A phenylalanine juts from a helical face of the target, a DUF695 domain-containing protein from a Bacteroidota bacterium. Other aromatic side chains and an isoleucine surround it, and lysines and arginines line the edges.

Target sequence: MLQKLLLSLILLSQPILLQSQEIQTEVEPGRLLNIRFYDAGNIDAIEFKTMIITDVLTNTVIKKVRLEMIFQNELLMQPKINEFDADEIPALRKTCDLILEQVNTQPSDHYVDIIYVCKGGFTLGAFYTPIKQKWTTYIKLNINDPKSTLHIDTDEVLYFKKWVSNFYFRTYIFQKVS

The starting design, a 77-residue minibinder: SDFDFDEDEDEDDLEFQDRFLKRMFDFYDQVSDEDLAPRILPRAAVLYRRAMRERRAGRRSDDEILAEAEAELARVV

Predicted complex (target, then binder):
Amino acid sequence: MLQKLLLSLILLSQPILLQSQEIQTEVEPGRLLNIRFYDAGNIDAIEFKTMIITDVLTNTVIKKVRLEMIFQNELLMQPKINEFDADEIPALRKTCDLILEQVNTQPSDHYVDIIYVCKGGFTLGAFYTPIKQKWTTYIKLNINDPKSTLHIDTDEVLYFKKWVSNFYFRTYIFQKVS
Amino acid sequence: SDFDFDEDEDEDDLEFQDRFLKRMFDFYDQVSDEDLAPRILPRAAVLYRRAMRERRAGRRSDDEILAEAEAELARVV
Repeated sequence: MLQKLLLSLILLSQPILLQSQEIQTEVEPGRLLNIRFYDAGNIDAIEFKTMIITDVLTNTVIKKVRLEMIFQNELLMQPKINEFDADEIPALRKTCDLILEQVNTQPSDHYVDIIYVCKGGFTLGAFYTPIKQKWTTYIKLNINDPKSTLHIDTDEVLYFKKWVSNFYFRTYIFQKVS
Repeated sequence: SDFDFDEDEDEDDLEFQDRFLKRMFDFYDQVSDEDLAPRILPRAAVLYRRAMRERRAGRRSDDEILAEAEAELARVV
């Protein structure tokens, strides 16, 4: 009774988290940006970095995870890139947990897919193939680019969870009050 | 006052932040994700601001400051 009322109040507080989604500085012309990178990690062909973007003219600061996929490096190919915001990380962390719970189960005799797609298209998921009786975990740099799919193992899911958690905690703990 | 991302941030400050996080991660691994954000992260943020004030005062070593912050967080768990 009282707990259900408190849960409703918690759900009503979510609009505050959506305010950070309206700041999109990456591609707009006429902006003066200071961009810093640190803390690199990688899973197979995907490298991910902390990216801190300061719009010098407005003093707006945005923190993102920068992703770069490296393939066909021999022909001066530019890496493919994507990004996701820190506010996607709670959902990515829950997705990691769900995948880690499910990969040792045989849930059905038909195909199953667990999937989370970030706003920019970065994707984390796992699918079950009944004929192989096997879960396969995957990431996609971008859901709209089928060639950006990598199959990963549970150690890589754990590594990903730890890396994005460190980024999220740094963003939360070390932020300055304006 | 519009540019607020550390007036004097340098490599020593970033190293201290890394050490602070490493001390706090042991608690984060022991607490469920759903309890972490409403209880633990706000307390860690307060403790970080206190630690930086003490660091700027220069009266205590970084090791003493980090150990106190760790002990204070442990009391919340």

That phenylalanine is the target's Phe169, and the binder approaches it with two helices joined by a loop. Computation, not measurement, supplies every structure and every verdict on whether binding strengthens, weakens or holds. Each round alters the binder's parent sequence, the best design so far, and is compared with it.

Round 1 changes two loop residues, Asp4 to Asn and Glu34 to Pro, and ranks far lower. Asp4 lay against the target's Lys176, and Glu34 formed a salt bridge with its Lys94. No reliable complex emerges, perhaps because two negative charges are withdrawn from a positive rim.

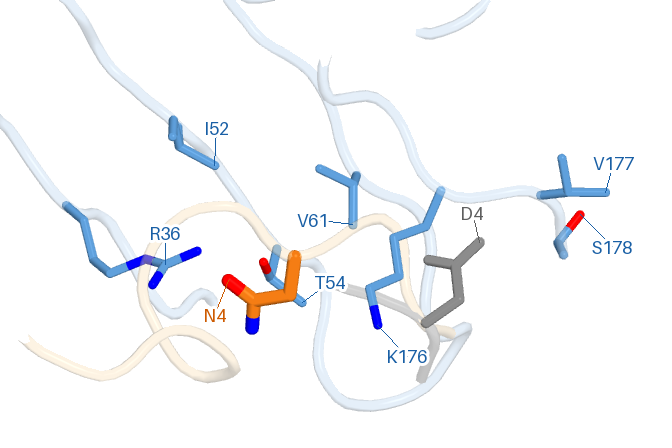
Asp4 to Asn near the target's Lys176, with the old side chain gray, the new one orange and target residues blue. Each close-up shows one of several predicted models, with close polar atoms joined by dashes; the description keeps to bonds found in a majority of the models.

In round 2, Asp18 to Tyr and Phe20 to Gln, both in helix 1, are predicted to be severely damaging. Asp18 paired with the target's Arg170, while Phe20 covered its Ile173 and Phe174. A complementary charge and a nonpolar ring disappear together, and the binder's placement becomes uncertain.

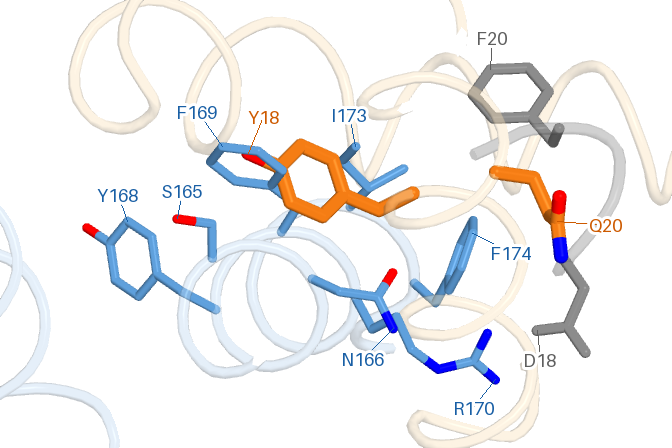
Asp18 to Tyr and Phe20 to Gln beside the target's Arg170, Ile173 and Phe174.

Round 3 combines Leu41 to Tyr with Ala44 to Gly in helix 2, and predicted affinity is much lower. Leu41 nestled among the target's Tyr168, Phe169, Tyr172 and Ile173, the last also touched by Ala44. No convincing arrangement remains: tyrosine may be too bulky here, and glycine may loosen the helix.

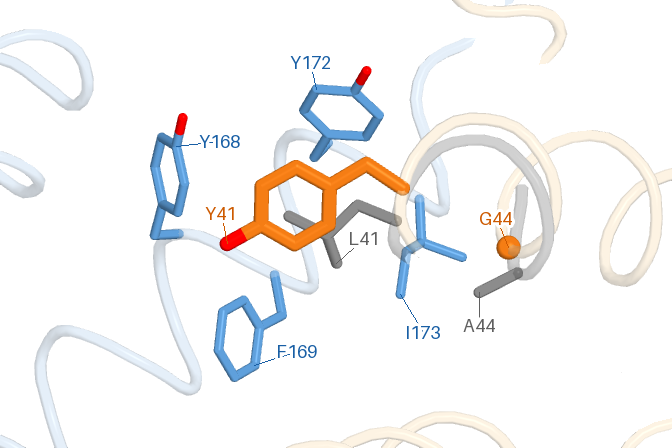
Leu41 to Tyr and Ala44 to Gly among the target's Tyr168, Phe169, Tyr172 and Ile173.

Ala45 to Leu, alone in helix 2, ranks lower in round 4. The alanine only grazed the target's Tyr172 and Ile173. Leucine yields no dependable complex, suggesting little room for a larger side chain.

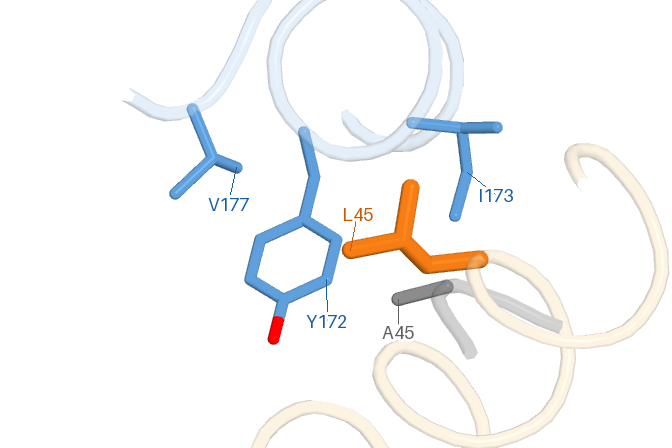
Ala45 to Leu near the target's Tyr172, Ile173 and Val177.

Round 5 replaces Pro42 with Glu in helix 2 and is predicted to be strongly advantageous. Proline simply rested on the target's Tyr172. Glutamate keeps that contact, adds a hydrogen bond to the tyrosine and forms a salt bridge with the target's Lys176, plausibly explaining the gain. The binder also shifts: its Met24 reaches the target's Phe169, and its Tyr28 hydrogen-bonds to the target's Arg93, which loses its salt bridge with the binder's Asp33. This becomes the parent sequence.

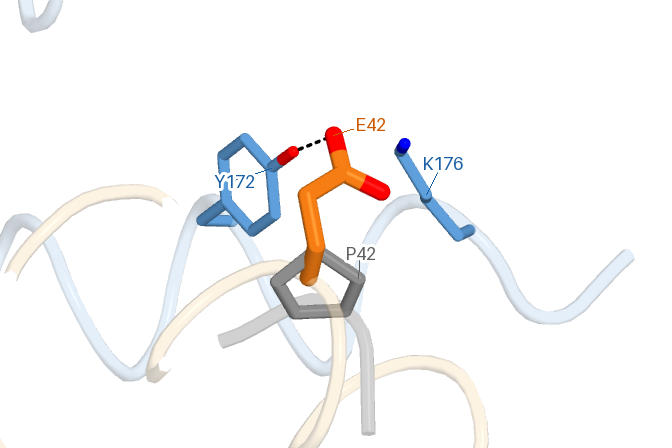
Pro42 to Glu beside the target's Tyr172 and Lys176.

With Tyr28 to Phe in helix 1 and Ala44 to Arg in helix 2, round 6 ranks much lower. Phenylalanine lacks the hydroxyl Tyr28 offered the target's Arg93, and arginine brings bulk and charge where Ala44 met the target's Phe169 and Ile173. Either could explain the lack of a settled complex.

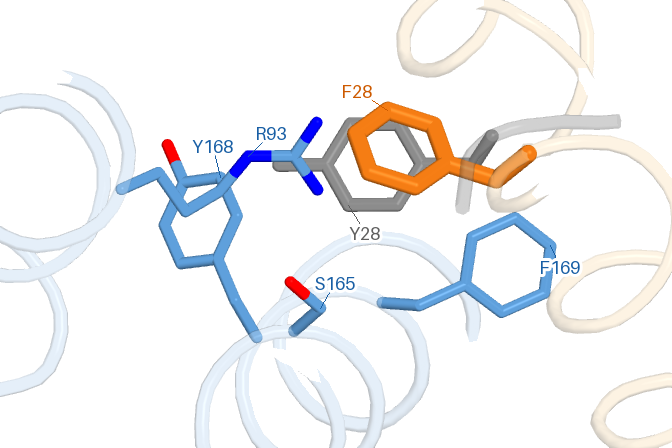
Tyr28 to Phe near the target's Arg93, Ser165 and Phe169.

Round 7 makes Phe20 to Tyr and Asp29 to Phe in helix 1, and predicted affinity is higher. Position 20, by now scarcely in contact, settles against the target's Ile173. Position 29 trades a salt bridge with the target's Lys162 for packing against Lys161 and Lys162, whose hydrocarbon stems can support a ring. This packing may outweigh the hydrogen bonds lost by the binder's Tyr28 and Glu42. Both replacements enter the parent sequence.

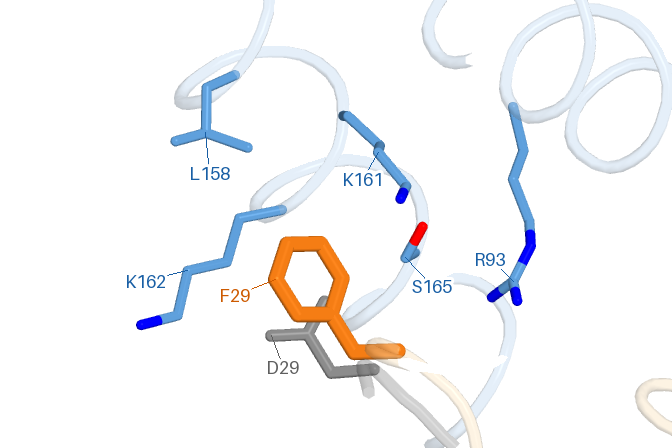
Asp29 to Phe beside the target's Lys161 and Lys162.

Met24 to Ile in helix 1 and Leu41 to Ile in helix 2 rank far lower in round 8. Both still touch the target's Phe169, but position 41 exchanges the target's Tyr172 for Ile173. The binder moves, and its Glu34 loses the salt bridge to the target's Lys94. Branching close to the backbone may fit poorly, even with hydrophobicity preserved.

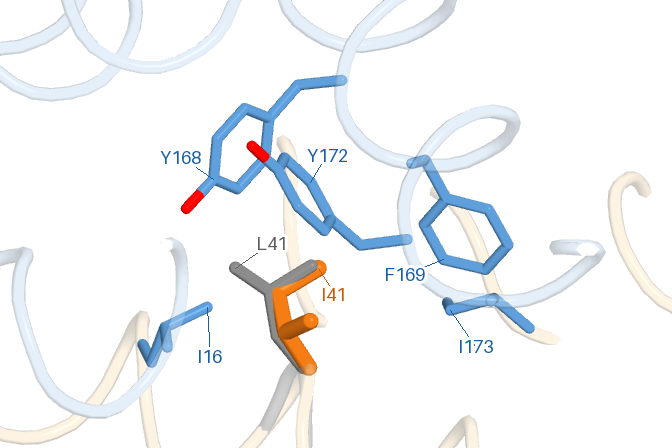
Leu41 to Ile among the target's Tyr168, Phe169, Tyr172 and Ile173.

In round 9, Leu21 to Asp in helix 1 is predicted to be tolerated, ranking about level. Like leucine, aspartate lies against the target's Phe169 and Arg170, and it adds a salt bridge to Arg170 and a hydrogen bond to Asn166. These gains may be offset by the cost of shielding a charge from water, and the binder's Met24 loses touch with Phe169. The parent sequence keeps leucine.

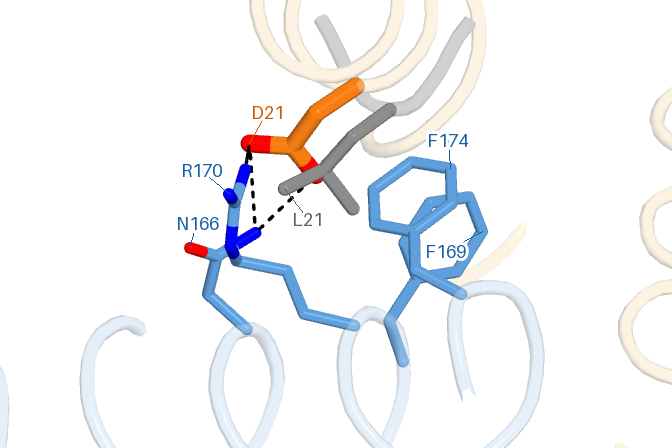
Leu21 to Asp near the target's Asn166, Phe169 and Arg170.

Round 10 joins Ser1 to Ala at the N terminus with Phe25 to Tyr and Tyr28 to His in helix 1; predicted affinity is far lower. Ser1 had no lasting contact, whereas both rings lay on the target's Ser165 and Phe169. The complex is no longer well defined, possibly because histidine cannot span from there to the target's Arg93, or because the hydroxyl at 25 fits badly.

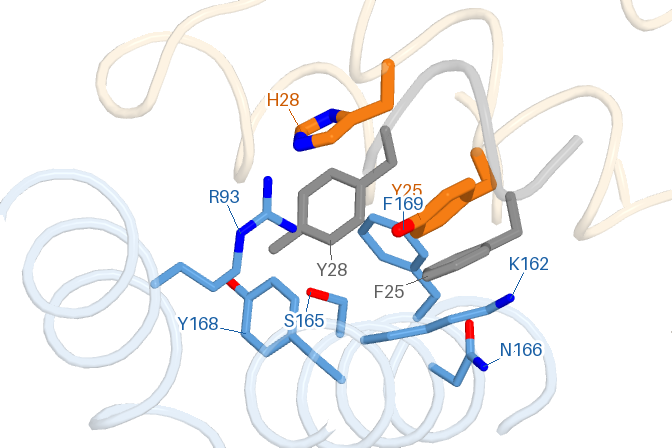
Phe25 to Tyr and Tyr28 to His near the target's Arg93, Ser165 and Phe169.

Ser1 to His and Phe3 to Leu in the N-terminal tail, with Tyr48 to Gly in helix 2, leave the ranking essentially unchanged in round 11. Position 1 stays free, position 3 leaves the target's Thr171, and position 48 gives up most of its contact with the target's Ile173 and Phe174. The binder's Leu21 and Tyr20 pick up those two residues, which may compensate. None of these replacements is kept.

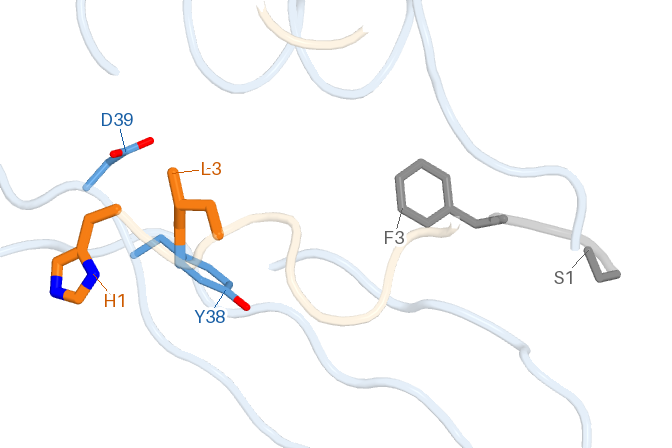
Phe3 to Leu and Ser1 to His, with the target's Tyr38 and Asp39.

Round 12 brings Gln17 to Leu and Phe25 to Gln in helix 1, plus Glu42 to Asp in helix 2, and ranks higher. Leucine gives the target's Phe174 a nonpolar partner in place of glutamine. Gln25 covers less than the ring did but retains the target's Asn166 and Phe169. Asp42 restores the hydrogen bond to the target's Tyr172, with which glutamate had nearly lost contact. As the binder shifts, its Asp26 pairs with the target's Lys162 and its Tyr28 regains the hydrogen bond to Arg93. The credit cannot be divided, and all three join the parent sequence.

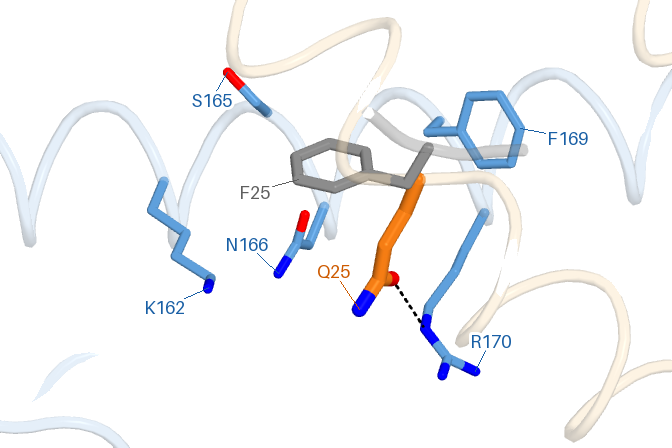
Phe25 to Gln beside the target's Asn166 and Phe169.

For round 13, Leu17 to Asp in helix 1, with Leu41 to Ala and Asp42 to Trp in helix 2, is predicted to be very damaging. The leucines covered the target's Phe174 and its Tyr168, Phe169 and Tyr172 cluster, while Asp42 hydrogen-bonded to Tyr172. Stripping nonpolar cover and a polar anchor together probably explains why no credible complex forms.

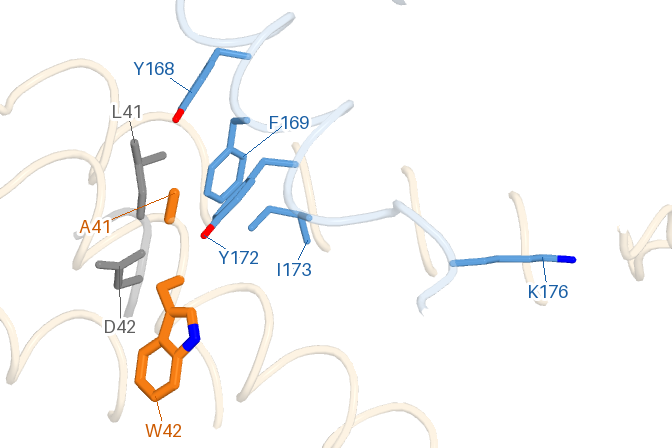
Leu41 to Ala and Asp42 to Trp near the target's Tyr168, Phe169 and Tyr172.

Round 14, Tyr28 to Gln in helix 1 and Val31 to Glu in the connecting loop, ranks far lower. Both original residues made backbone hydrogen bonds with the target's Arg93, and Tyr28 also lay across its Ser165, Tyr168 and Phe169. The placement is now unreliable; glutamine can hydrogen-bond but presumably cannot replace the ring's broad surface.

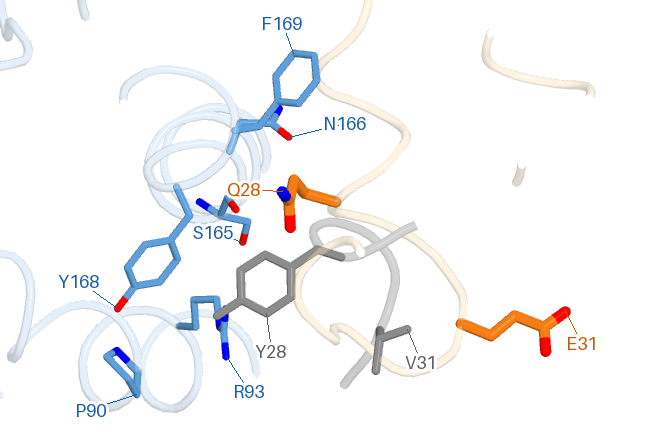
Tyr28 to Gln and Val31 to Glu around the target's Arg93, Tyr168 and Phe169.

Round 15 makes Tyr28 to Thr and Phe29 to Gln in helix 1 and Ala45 to Phe in helix 2, and predicted affinity is much lower. Two rings leave the target surface running from Lys161 to Phe169, while a new one may crowd the spot where Ala45 met the target's Lys176. No clear binding mode survives.

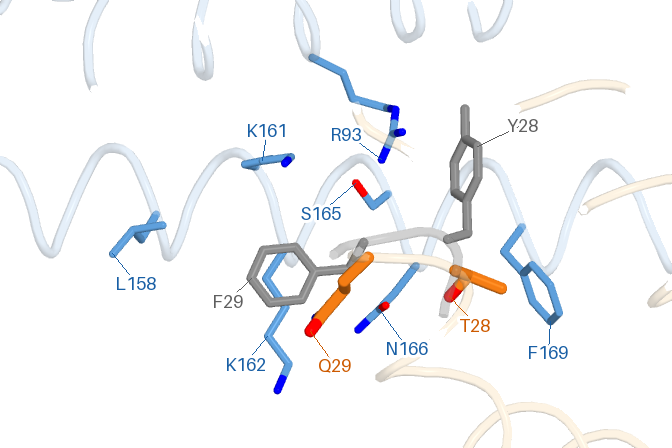
Tyr28 to Thr and Phe29 to Gln near the target's Arg93, Lys161, Lys162 and Phe169.

Leu21 to Gln in helix 1, with Ala45 to Phe and Arg49 to Gly in helix 2, ranks far lower in round 16. Leu21 touched the target's Phe169, Arg170 and Ile173, and Arg49 hydrogen-bonded to the backbone of its Lys176. The complex is left unresolved. Since position 21 accepted aspartate earlier, crowding at 45 or the loss of Arg49 seems the likelier cause.

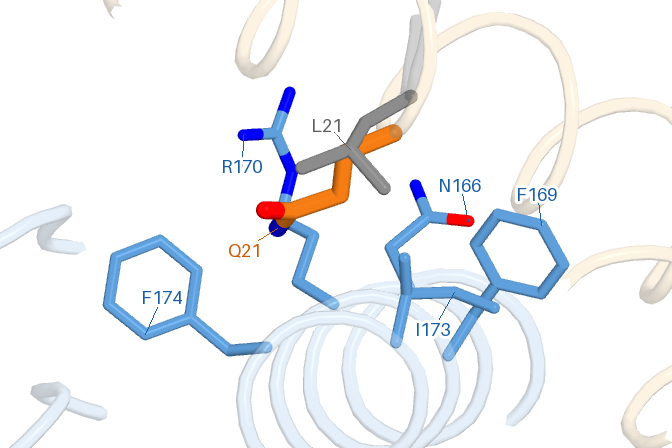
Leu21 to Gln beside the target's Phe169, Arg170 and Ile173.

In round 17, Asp26 to Asn and Phe29 to Pro in helix 1, with Glu34 to Met in the loop, are predicted to be heavily damaging. Asn26 disengages from the target's Lys162, and Met34 still touches its Lys94, but both salt bridges are gone. Pro29 meets the target's Lys162 and Ser165, losing the packing and backbone hydrogen bond with Lys161. Proline may also distort the helix.

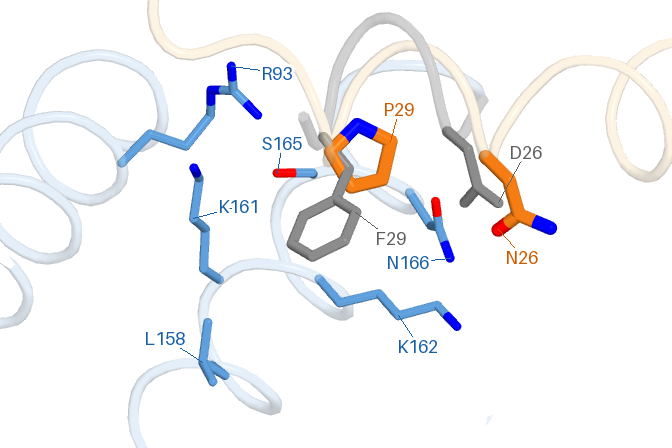
Phe29 to Pro and Asp26 to Asn near the target's Lys161, Lys162 and Ser165.

Round 18 pairs Gln25 to Met with Tyr28 to Arg in helix 1 and ranks much lower. Gln25 touched the target's Asn166 and Phe169, and Tyr28 linked Phe169 to Arg93. No trustworthy complex appears, perhaps because arginine removes the ring and sets a positive charge beside Arg93.

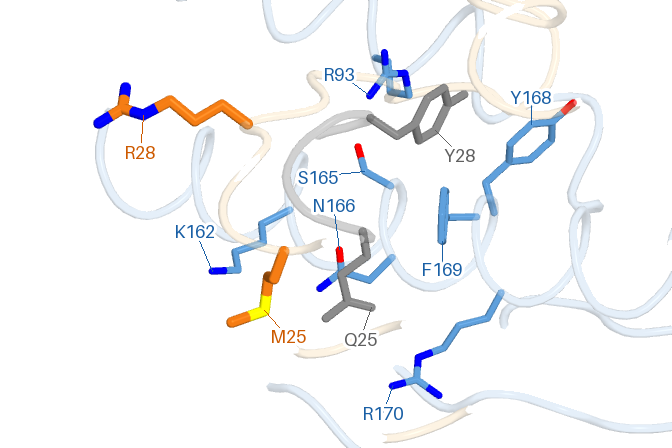
Gln25 to Met and Tyr28 to Arg near the target's Arg93, Asn166 and Phe169.

The best design comes from round 12. It carries Gln17 to Leu, Phe20 to Tyr, Phe25 to Gln, Asp29 to Phe and Pro42 to Asp, has a confidently modelled interface and ranks far above the start.

Its sequence: SDFDFDEDEDEDDLEFLDRYLKRMQDFYFQVSDEDLAPRILDRAAVLYRRAMRERRAGRRSDDEILAEAEAELARVV

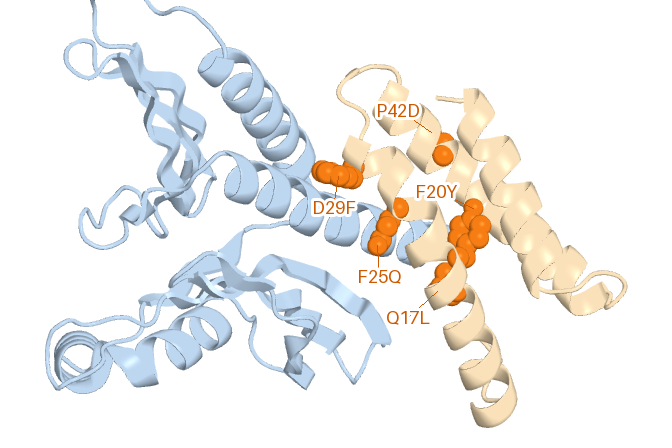
The final complex, with the target pale blue, the binder pale orange and side chains that differ from the start as orange spheres.

The predictions favor a binder that surrounds the target's Phe169 with well-fitted side chains, chiefly Tyr28 and Leu41, supported by Met24 and Ala44. Tyr28 supplies both a ring for the core and a hydrogen bond to the target's Arg93. Every variant altering position 28 or 41 ranks far lower, though always alongside other replacements. The binder's Leu17 and Phe29 extend the packing to the target's Phe174 and lysine stems, while positions 21 and 25 can accommodate some polar residues.

Around this core, the predictions favor acids. The clearest case is binder position 42, facing the target's Tyr172; Asp18, Asp26 and Glu34 likewise meet the target's Arg170, Lys162 and Lys94. The changes to avoid are neutralizing these acids, adding bulk at 44 or 45, reshaping the side chains at 28 and 41, and putting proline within helix 1.